The site considered here, on an archaemetzincin family zinc-dependent metalloprotease from Nitrospirota, poses a mixed chemical problem. It offers a strand with backbone groups available for hydrogen bonding, next to histidines, charged side chains and oily patches. A binder has to cover the oily parts without leaving polar groups short of partners.

Target sequence: MLKKILIIPIGDIDQYILHSISQKLEKTFHDKLEIGKKIQLPQDSYDSDRKQYNSSIILQNIKPIKPTNVDLILGITDVDLFVPELNFVFGEADVSSGITIISLLRLKPEFYGETPDMKLFLERAEKEAIHELGHAYWLGHCTNPNCIMYFSNTIYDTDIKGSGFCRKCRRLLGYF

Starting binder: MDLKGKTPQEMLRLLAEDEVRQKGLPPPVFYSIDEAANAQDDRIMNARQERVLAQLDREEAEAAAENV

Predicted structure:
Amino acid sequence: MLKKILIIPIGDIDQYILHSISQKLEKTFHDKLEIGKKIQLPQDSYDSDRKQYNSSIILQNIKPIKPTNVDLILGITDVDLFVPELNFVFGEADVSSGITIISLLRLKPEFYGETPDMKLFLERAEKEAIHELGHAYWLGHCTNPNCIMYFSNTIYDTDIKGSGFCRKCRRLLGYF
Amino acid sequence: MDLKGKTPQEMLRLLAEDEVRQKGLPPPVFYSIDEAANAQDDRIMNARQERVLAQLDREEAEAAAENV
């Protein structure tokens, strides 16, 4: 049975970026994708000392508004995310609810003082989106360093690993 | 629990639901960085995945034997 994946822009997210990610996800997961209505950043997620948003609180705010006909949600935001034990996160996945989030902010070459590069940025965004949704498809982190489910401790780890699932992860997804 | 003939995704879901019901365990939450922060949830997820892969291996072996 096909799943329905809803992309929720959180804040003002460029439509070109949303469509690029959506197209890559359709090719990767073989499920129905839809881009939903934008929502506002929850004010209770903001930490003024950090100037960051708590991703777990954002996920908790999305949970009660998840439509009953939607299986998985990918939230996409352009603000910096954290959880209390960490200085930042690129994203977070709540596996039981099927609700995930990624931040575009630290995927931009400009964040690291580098020249703007739309191609590199979109590749990073697509990889992070696939990775977080992979958790929502019941995948843990993979030990194969070329698999998209391999761990990224820095953005450069994301650049090095592949954008596809290894053979083990493909079997778990039901892809031949 | 009977996993035979189900898709890998259905098997994973059924195992997760059973573990919540039997053990009352919270489901995993994953962060994009810090391998140590994810270690316990990865352990839970990997154990589940190993059970599904073993079931798929059994079904493939049964199918191969029937095609002889």

The binder has 68 residues, so any higher residue number belongs to the target. Its short strand began alongside the target's F90 to A93, while its two helices reached W138, H141 and L172. All structures and effects on binding described here were computed, not measured. Each step edited the template, meaning the best design so far.

The first step combined N38E, R48Q, Q49N and D57H in the second helix. N38 had rested against the target's H141 and F151, and R48 had grazed W138. Q49 had touched L172 and hydrogen-bonded to the G140 backbone, while D57 had formed a salt bridge with R171. The result was a large predicted loss. The binder could not be placed reliably, so there were no new contacts to interpret, though shortening Q49 and removing D57's charge are plausible causes.

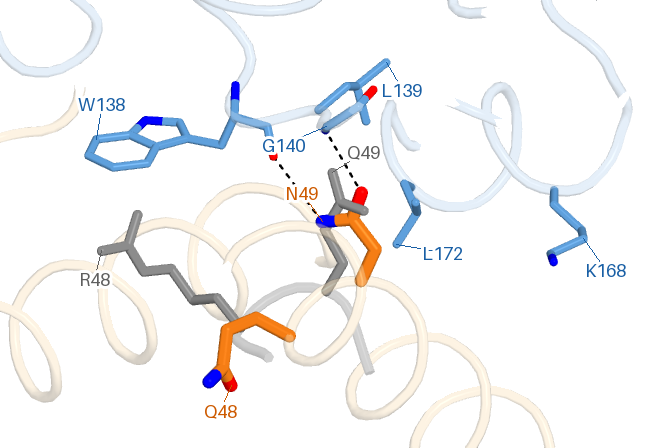
Q49N and R48Q near the target's W138, G140 and L172, with old side chains gray, new ones orange and target residues blue. These views use one predicted model apiece and draw its polar contacts as dashes; the text counts only contacts that most of the models share.

Next came V29T, at a strand position lying against the target's E92. Predicted binding hardly changed, and the template stayed. Threonine, similar to valine in shape, kept the same contact.

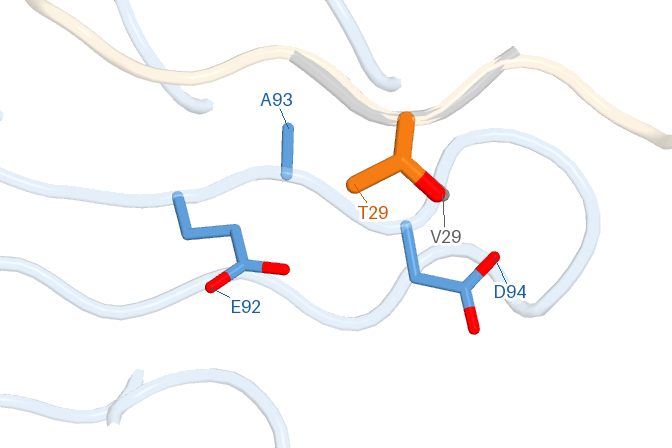
V29T beside the target's E92, A93 and D94.

E35P replaced a glutamate that touched the target's F151 from the start of the second helix. It was predicted to strengthen binding and entered the template. Proline still touched F151, although the binder's I33 lost contact with V89. Proline often suits a helix's first turn, and its nonpolar ring may be a better neighbor for phenylalanine.

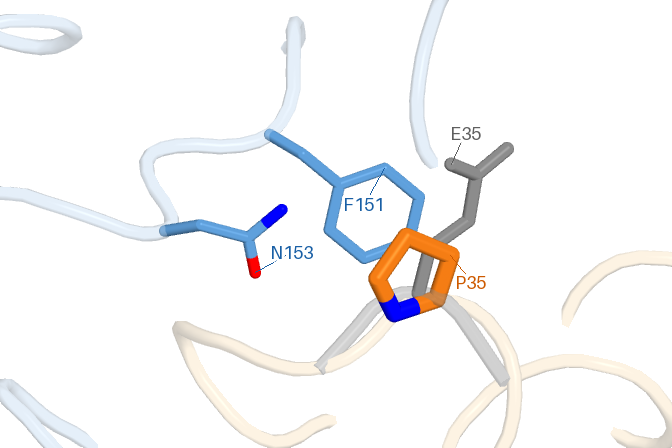
E35P near the target's F151 and N153.

The following step paired P28Q with F30T. P28 had touched the target's V95 and bonded to its backbone. F30 had paired with the A93 backbone and laid its ring against V95, H135 and H141. The pair gave a predicted gain and was carried forward. Both backbone bonds survived, and T30 hydrogen-bonded to H135. That polar contact may have offset the missing ring, but this step could not separate the edits.

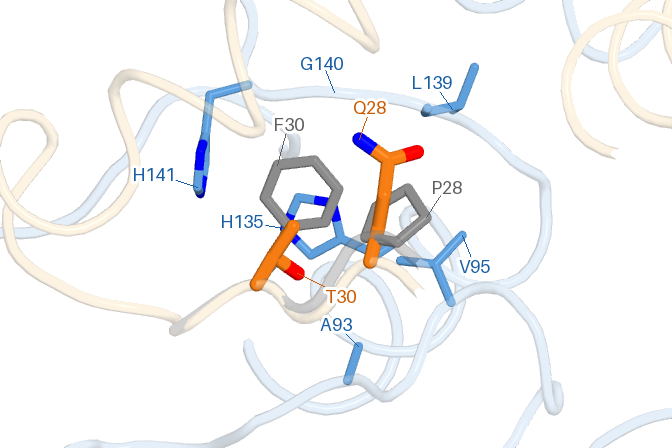
F30T and P28Q near the target's A93, V95, H135 and H141.

Q9I, P27K, T30K and S32Y were then tried together. In the first helix, Q9 had bonded to the target's backbone at Y137 and L172. P27 had only brushed D94 and S96, T30 had held A93 and H135, and S32 had bonded to F90 and G91. This design was predicted to bind far worse. I9 kept only a contact with Y137, K30 bonded to the target's S56, and Y32 lay against V83, L86 and V89. The strand's backbone bonds vanished, suggesting that the larger side chains did not fit the original pairing.

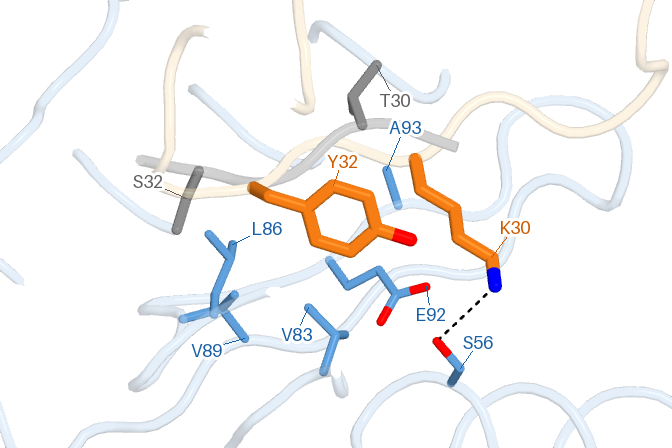
S32Y and T30K near the target's S56, L86, V89 and E92, with the old binder overlaid on the new pose.

Another step joined V29K, D34H, M45D and Q49Y. V29 had touched the target's E92, and D34 had touched L86 and bonded through its backbone to N153. M45 had nestled among V95, W138, L139 and G140, with Q49 bonded to G140. A large predicted loss followed. Y49 preserved that bond, but K29 only skimmed E92, H34 shifted to F88, and D45 retained just G140. Putting a short, charged side chain into methionine's largely nonpolar niche probably contributed.

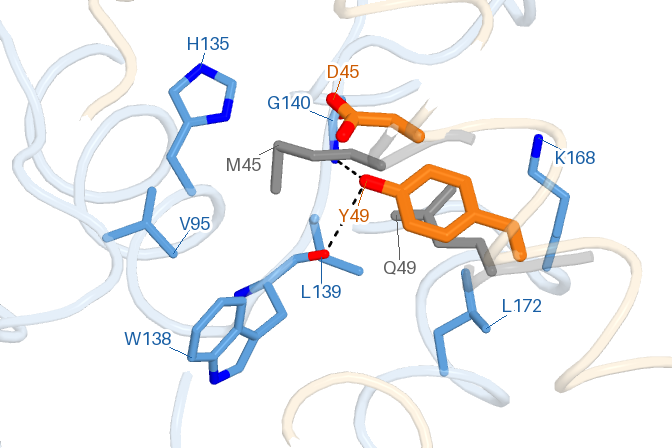
Q49Y and M45D near the target's V95, W138, L139, G140 and L172.

Y31L, S32V, D34V and N38L came next. Y31 had covered the target's V83, L86 and E92, S32 had bonded to F90 and G91, D34 had contacted L86 and N153, and N38 had touched H141. The set was predicted to weaken binding sharply. V34 still reached L86, but L31 and V32 made only glancing contacts and L38 had no lasting partner. Backbone pairing with A93 and V95 disappeared too. Added hydrophobicity apparently could not replace a well-seated strand.

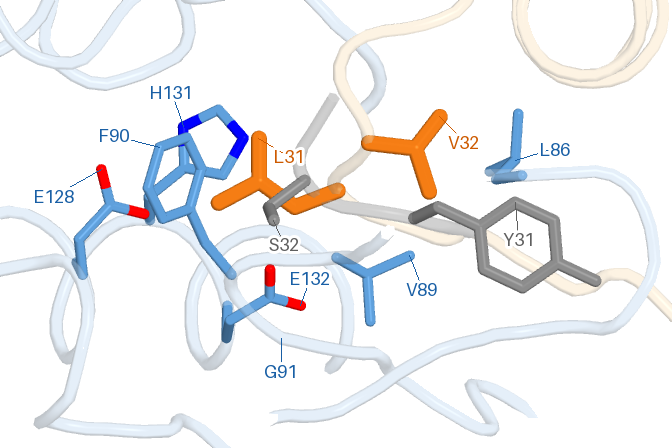
Y31L and S32V near the target's L86, V89, G91 and E132.

T30Y was tested alone, replacing the threonine that bonded to the target's A93 and H135. It produced a predicted loss and was set aside. Tyrosine kept the A93 pairing and spread across V95, H135 and H141, but the hydrogen bond to H135 was gone. In this template, the broader contact seemingly did not repay that cost.

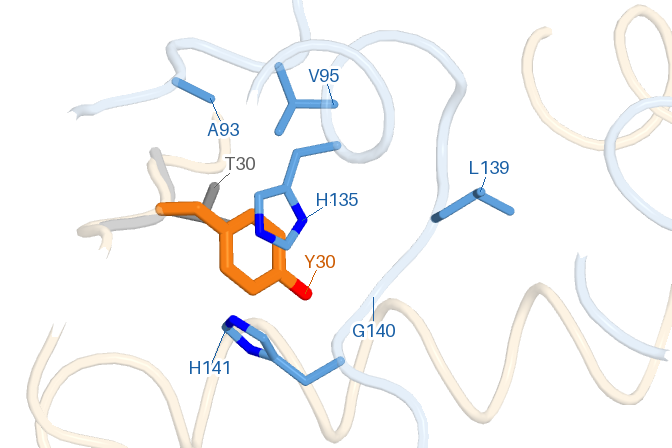
T30Y among the target's A93, V95, H135 and H141.

I33G removed a loop side chain that touched the target's F88, V89 and N153. The prediction was essentially unchanged, so the template stood. Glycine merely grazed F151, and the neighboring Y31 and S32 gave up some packing. Isoleucine's contacts may have been worth little, or backbone freedom may have compensated.

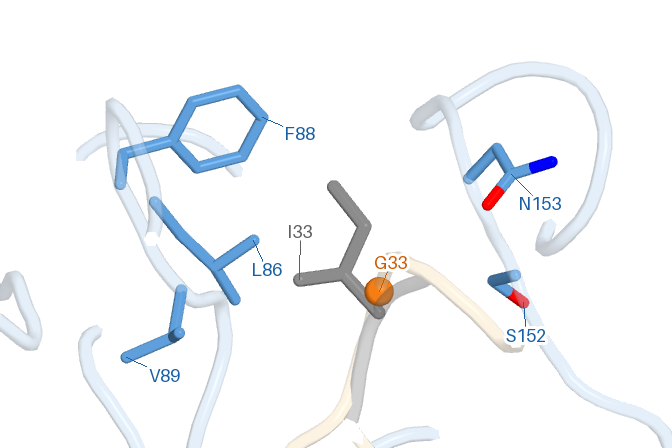
I33G near the target's F88, V89 and N153.

Q28P restored the original proline where glutamine had been bonding to the target's V95 through its backbone. The reversal was predicted to bind worse. P28 hardly reached V95, and the bond from T30 to H135 and the backbone pairing of S32 with G91 were lost. Proline had bonded to V95 in the starting design, so glutamine's advantage may depend on how the strand sits with T30.

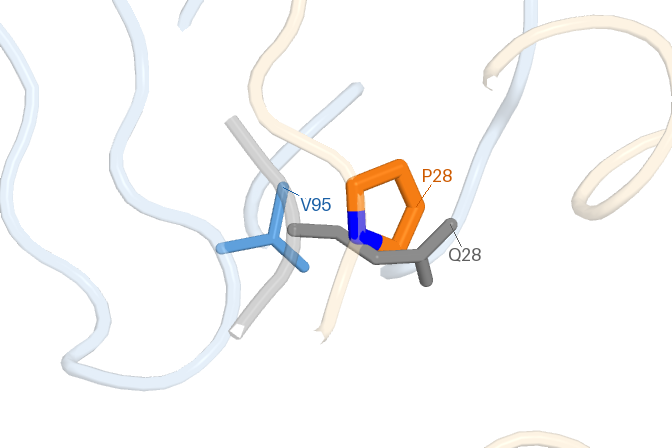
Q28P beside the target's V95.

The next step made V29S, Y31R, I33V and Q49G. V29 and Y31 had shared the target's E92, with Y31 also covering V83 and L86. I33 had touched F88, V89 and N153, and Q49 had held G140 and L172. Together they gave a predicted loss. New contacts did form, including hydrogen bonds from S29 to E92 and A93 and packing between V33 and F90. However, R31 left L86 and G49 could not keep the G140 bond, which may have outweighed those additions.

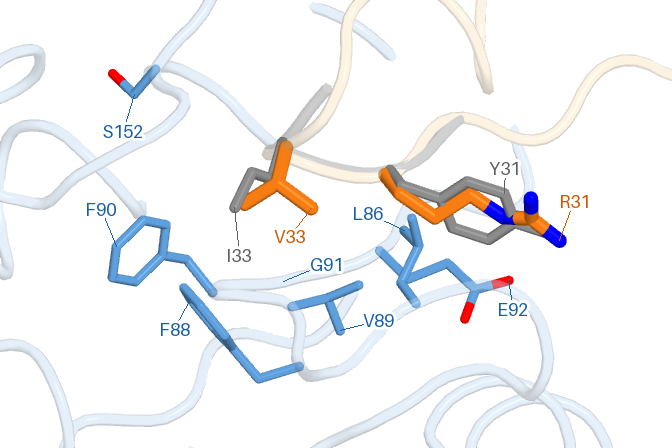
Y31R and I33V near the target's L86, F88, V89 and E92.

T7S, P27T, Q28F and D34Q followed. T7 had no regular partner, P27 had brushed the target's D94 and S96, Q28 had paired with V95, and D34 had contacted L86 and N153. These edits were predicted to weaken binding. None of the new residues made more than a faint contact, and the unedited T30 let go of A93 and H135. The strand had probably been displaced.

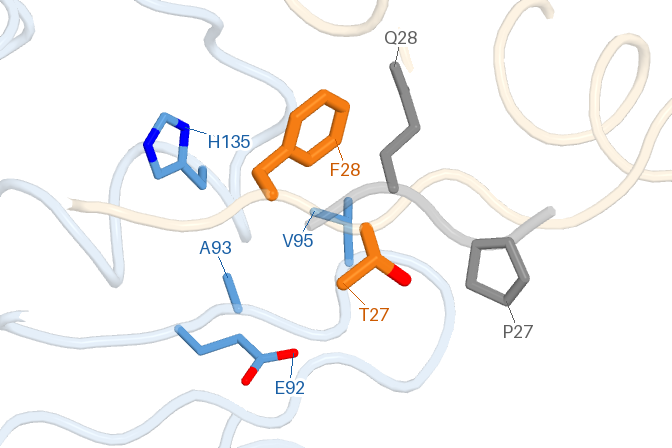
Q28F and P27T near the target's E92, A93 and V95, with the old binder overlaid on the new pose.

Then V20I, T30Y, I33G and N46H were combined. V20 had made no consistent target contact, T30 had bonded to A93 and H135, I33 had touched F88, V89 and N153, and N46 had only grazed H141. The combination brought a predicted gain and became the template. I20 still had no target partner, while Y30 covered V95, H135 and H141, and H46 bonded to the H141 backbone. Beside G33, S32 now paired backbone to backbone with both F90 and G91 and also bonded to E128. Since T30Y alone had been unfavorable and I33G neutral, the gain may reflect the other edits or cooperation within the set.

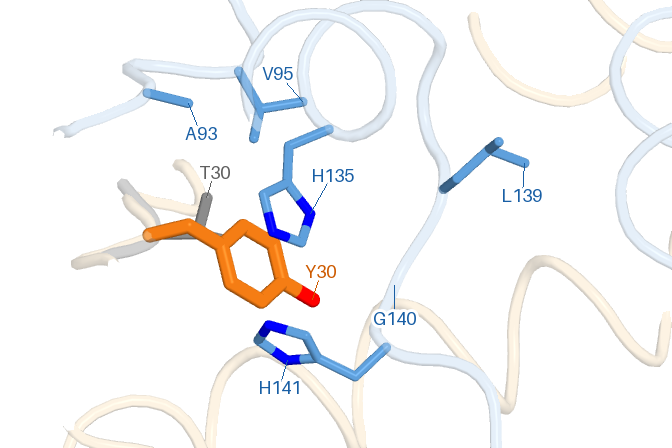
T30Y near the target's A93, V95, H135 and H141.

Y30F and H46Q next altered the ring covering the target's V95, H135 and H141 and the histidine bonded to H141. The pair was predicted to bind worse. F30 reproduced tyrosine's contacts, whereas Q46 lost hold of the target. That points toward position 46, although a role for tyrosine's hydroxyl cannot be excluded.

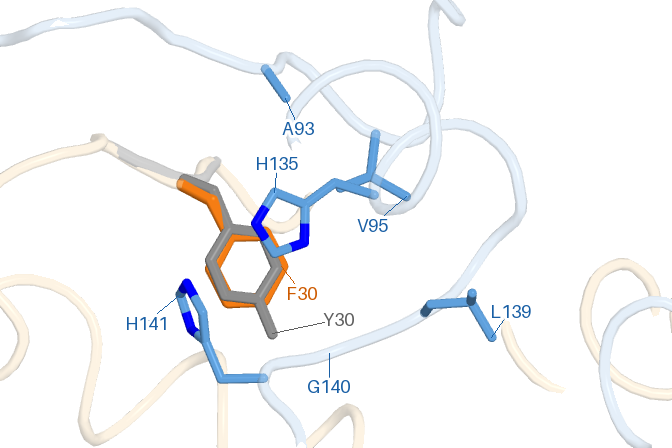
Y30F among the target's A93, V95, H135 and H141.

A further step introduced A16R, V29N, D34G and D42N. A16 had touched the target's W138, V29 had touched E92, D34 had touched L86, and D42 had bonded to both the backbone and side chain of H141. The predicted loss was large. R16 kept W138 and N29 gained a bond to E92, but G34 left L86, N42 scarcely reached H141, and Y30 lost H141 as well. The loosened grip on this histidine is a likely contributor, perhaps because asparagine accepts hydrogen bonds less strongly than aspartate.

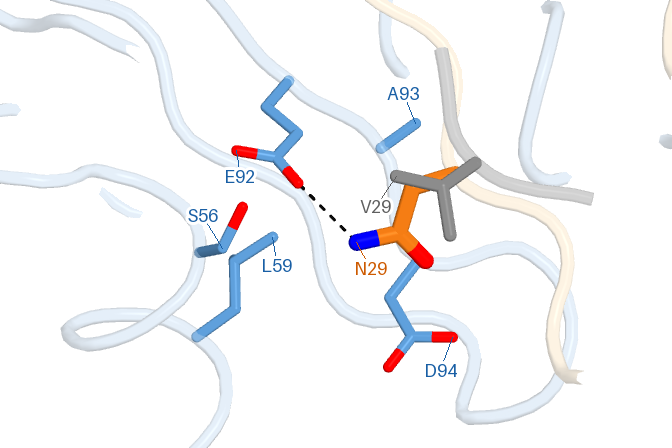
V29N near the target's E92, A93 and D94.

Y30F was also tried with M45L. Both old residues had touched the target's V95, with Y30 extending to H135 and H141, and M45 to W138, L139 and G140. This pairing was predicted to weaken binding. L45 lost V95, F30 moved to D94, and the strand slipped by one residue, so that V29 paired with V95 and Y31 with A93. Changing both side chains around V95 may have loosened the strand's alignment.

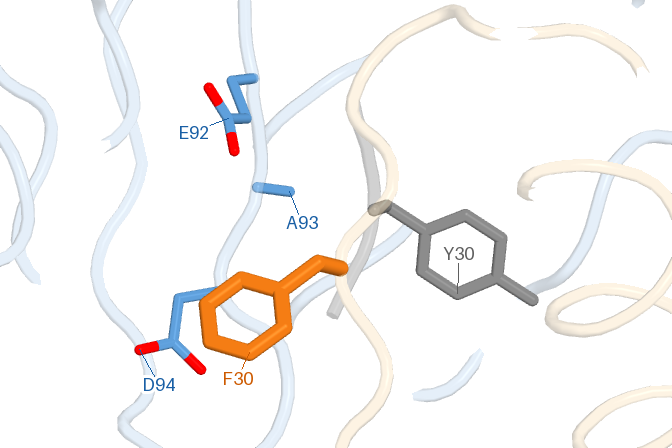
Y30F near the target's E92, A93 and D94, with the old binder overlaid on the new pose.

The best design overall carried V20I, P28Q, F30Y, I33G, E35P and N46H relative to the start. It was predicted to bind far better than the starting binder, with a confidently modelled interface.

Final binder: MDLKGKTPQEMLRLLAEDEIRQKGLPPQVYYSGDPAANAQDDRIMHARQERVLAQLDREEAEAAAENV

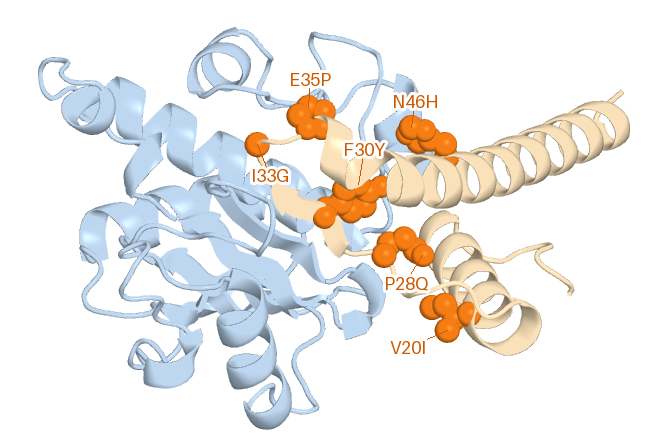
The final complex, with the target pale blue, the binder pale orange and side chains that differ from the start shown as orange spheres.

For this target, the predictions favor a binder strand held in register, with positions 28, 30 and 32 pairing with the target's V95, A93 and F90 to G91. The best design used glutamine at 28, a broad aromatic at 31 and a small polar serine at 32. Position 30 depended on context, with threonine preferred in one template and tyrosine present in the best. Position 29 tolerated threonine, 33 needed no side chain, and proline suited 35 beside F151.

On the helices, the predictions favor keeping D42 and H46 as hydrogen-bond partners for the target's H141, a flexible nonpolar M45 between V95 and W138, and Q49 reaching the G140 backbone. The best design also retained Q9's bonds to the target backbone, nonpolar contacts with W138 and L172, and acidic D57 and E60 opposite R171. Much of this evidence came from grouped edits, but it argues against charge at 45, bulk at 32, and any change that unseats the strand or releases H141.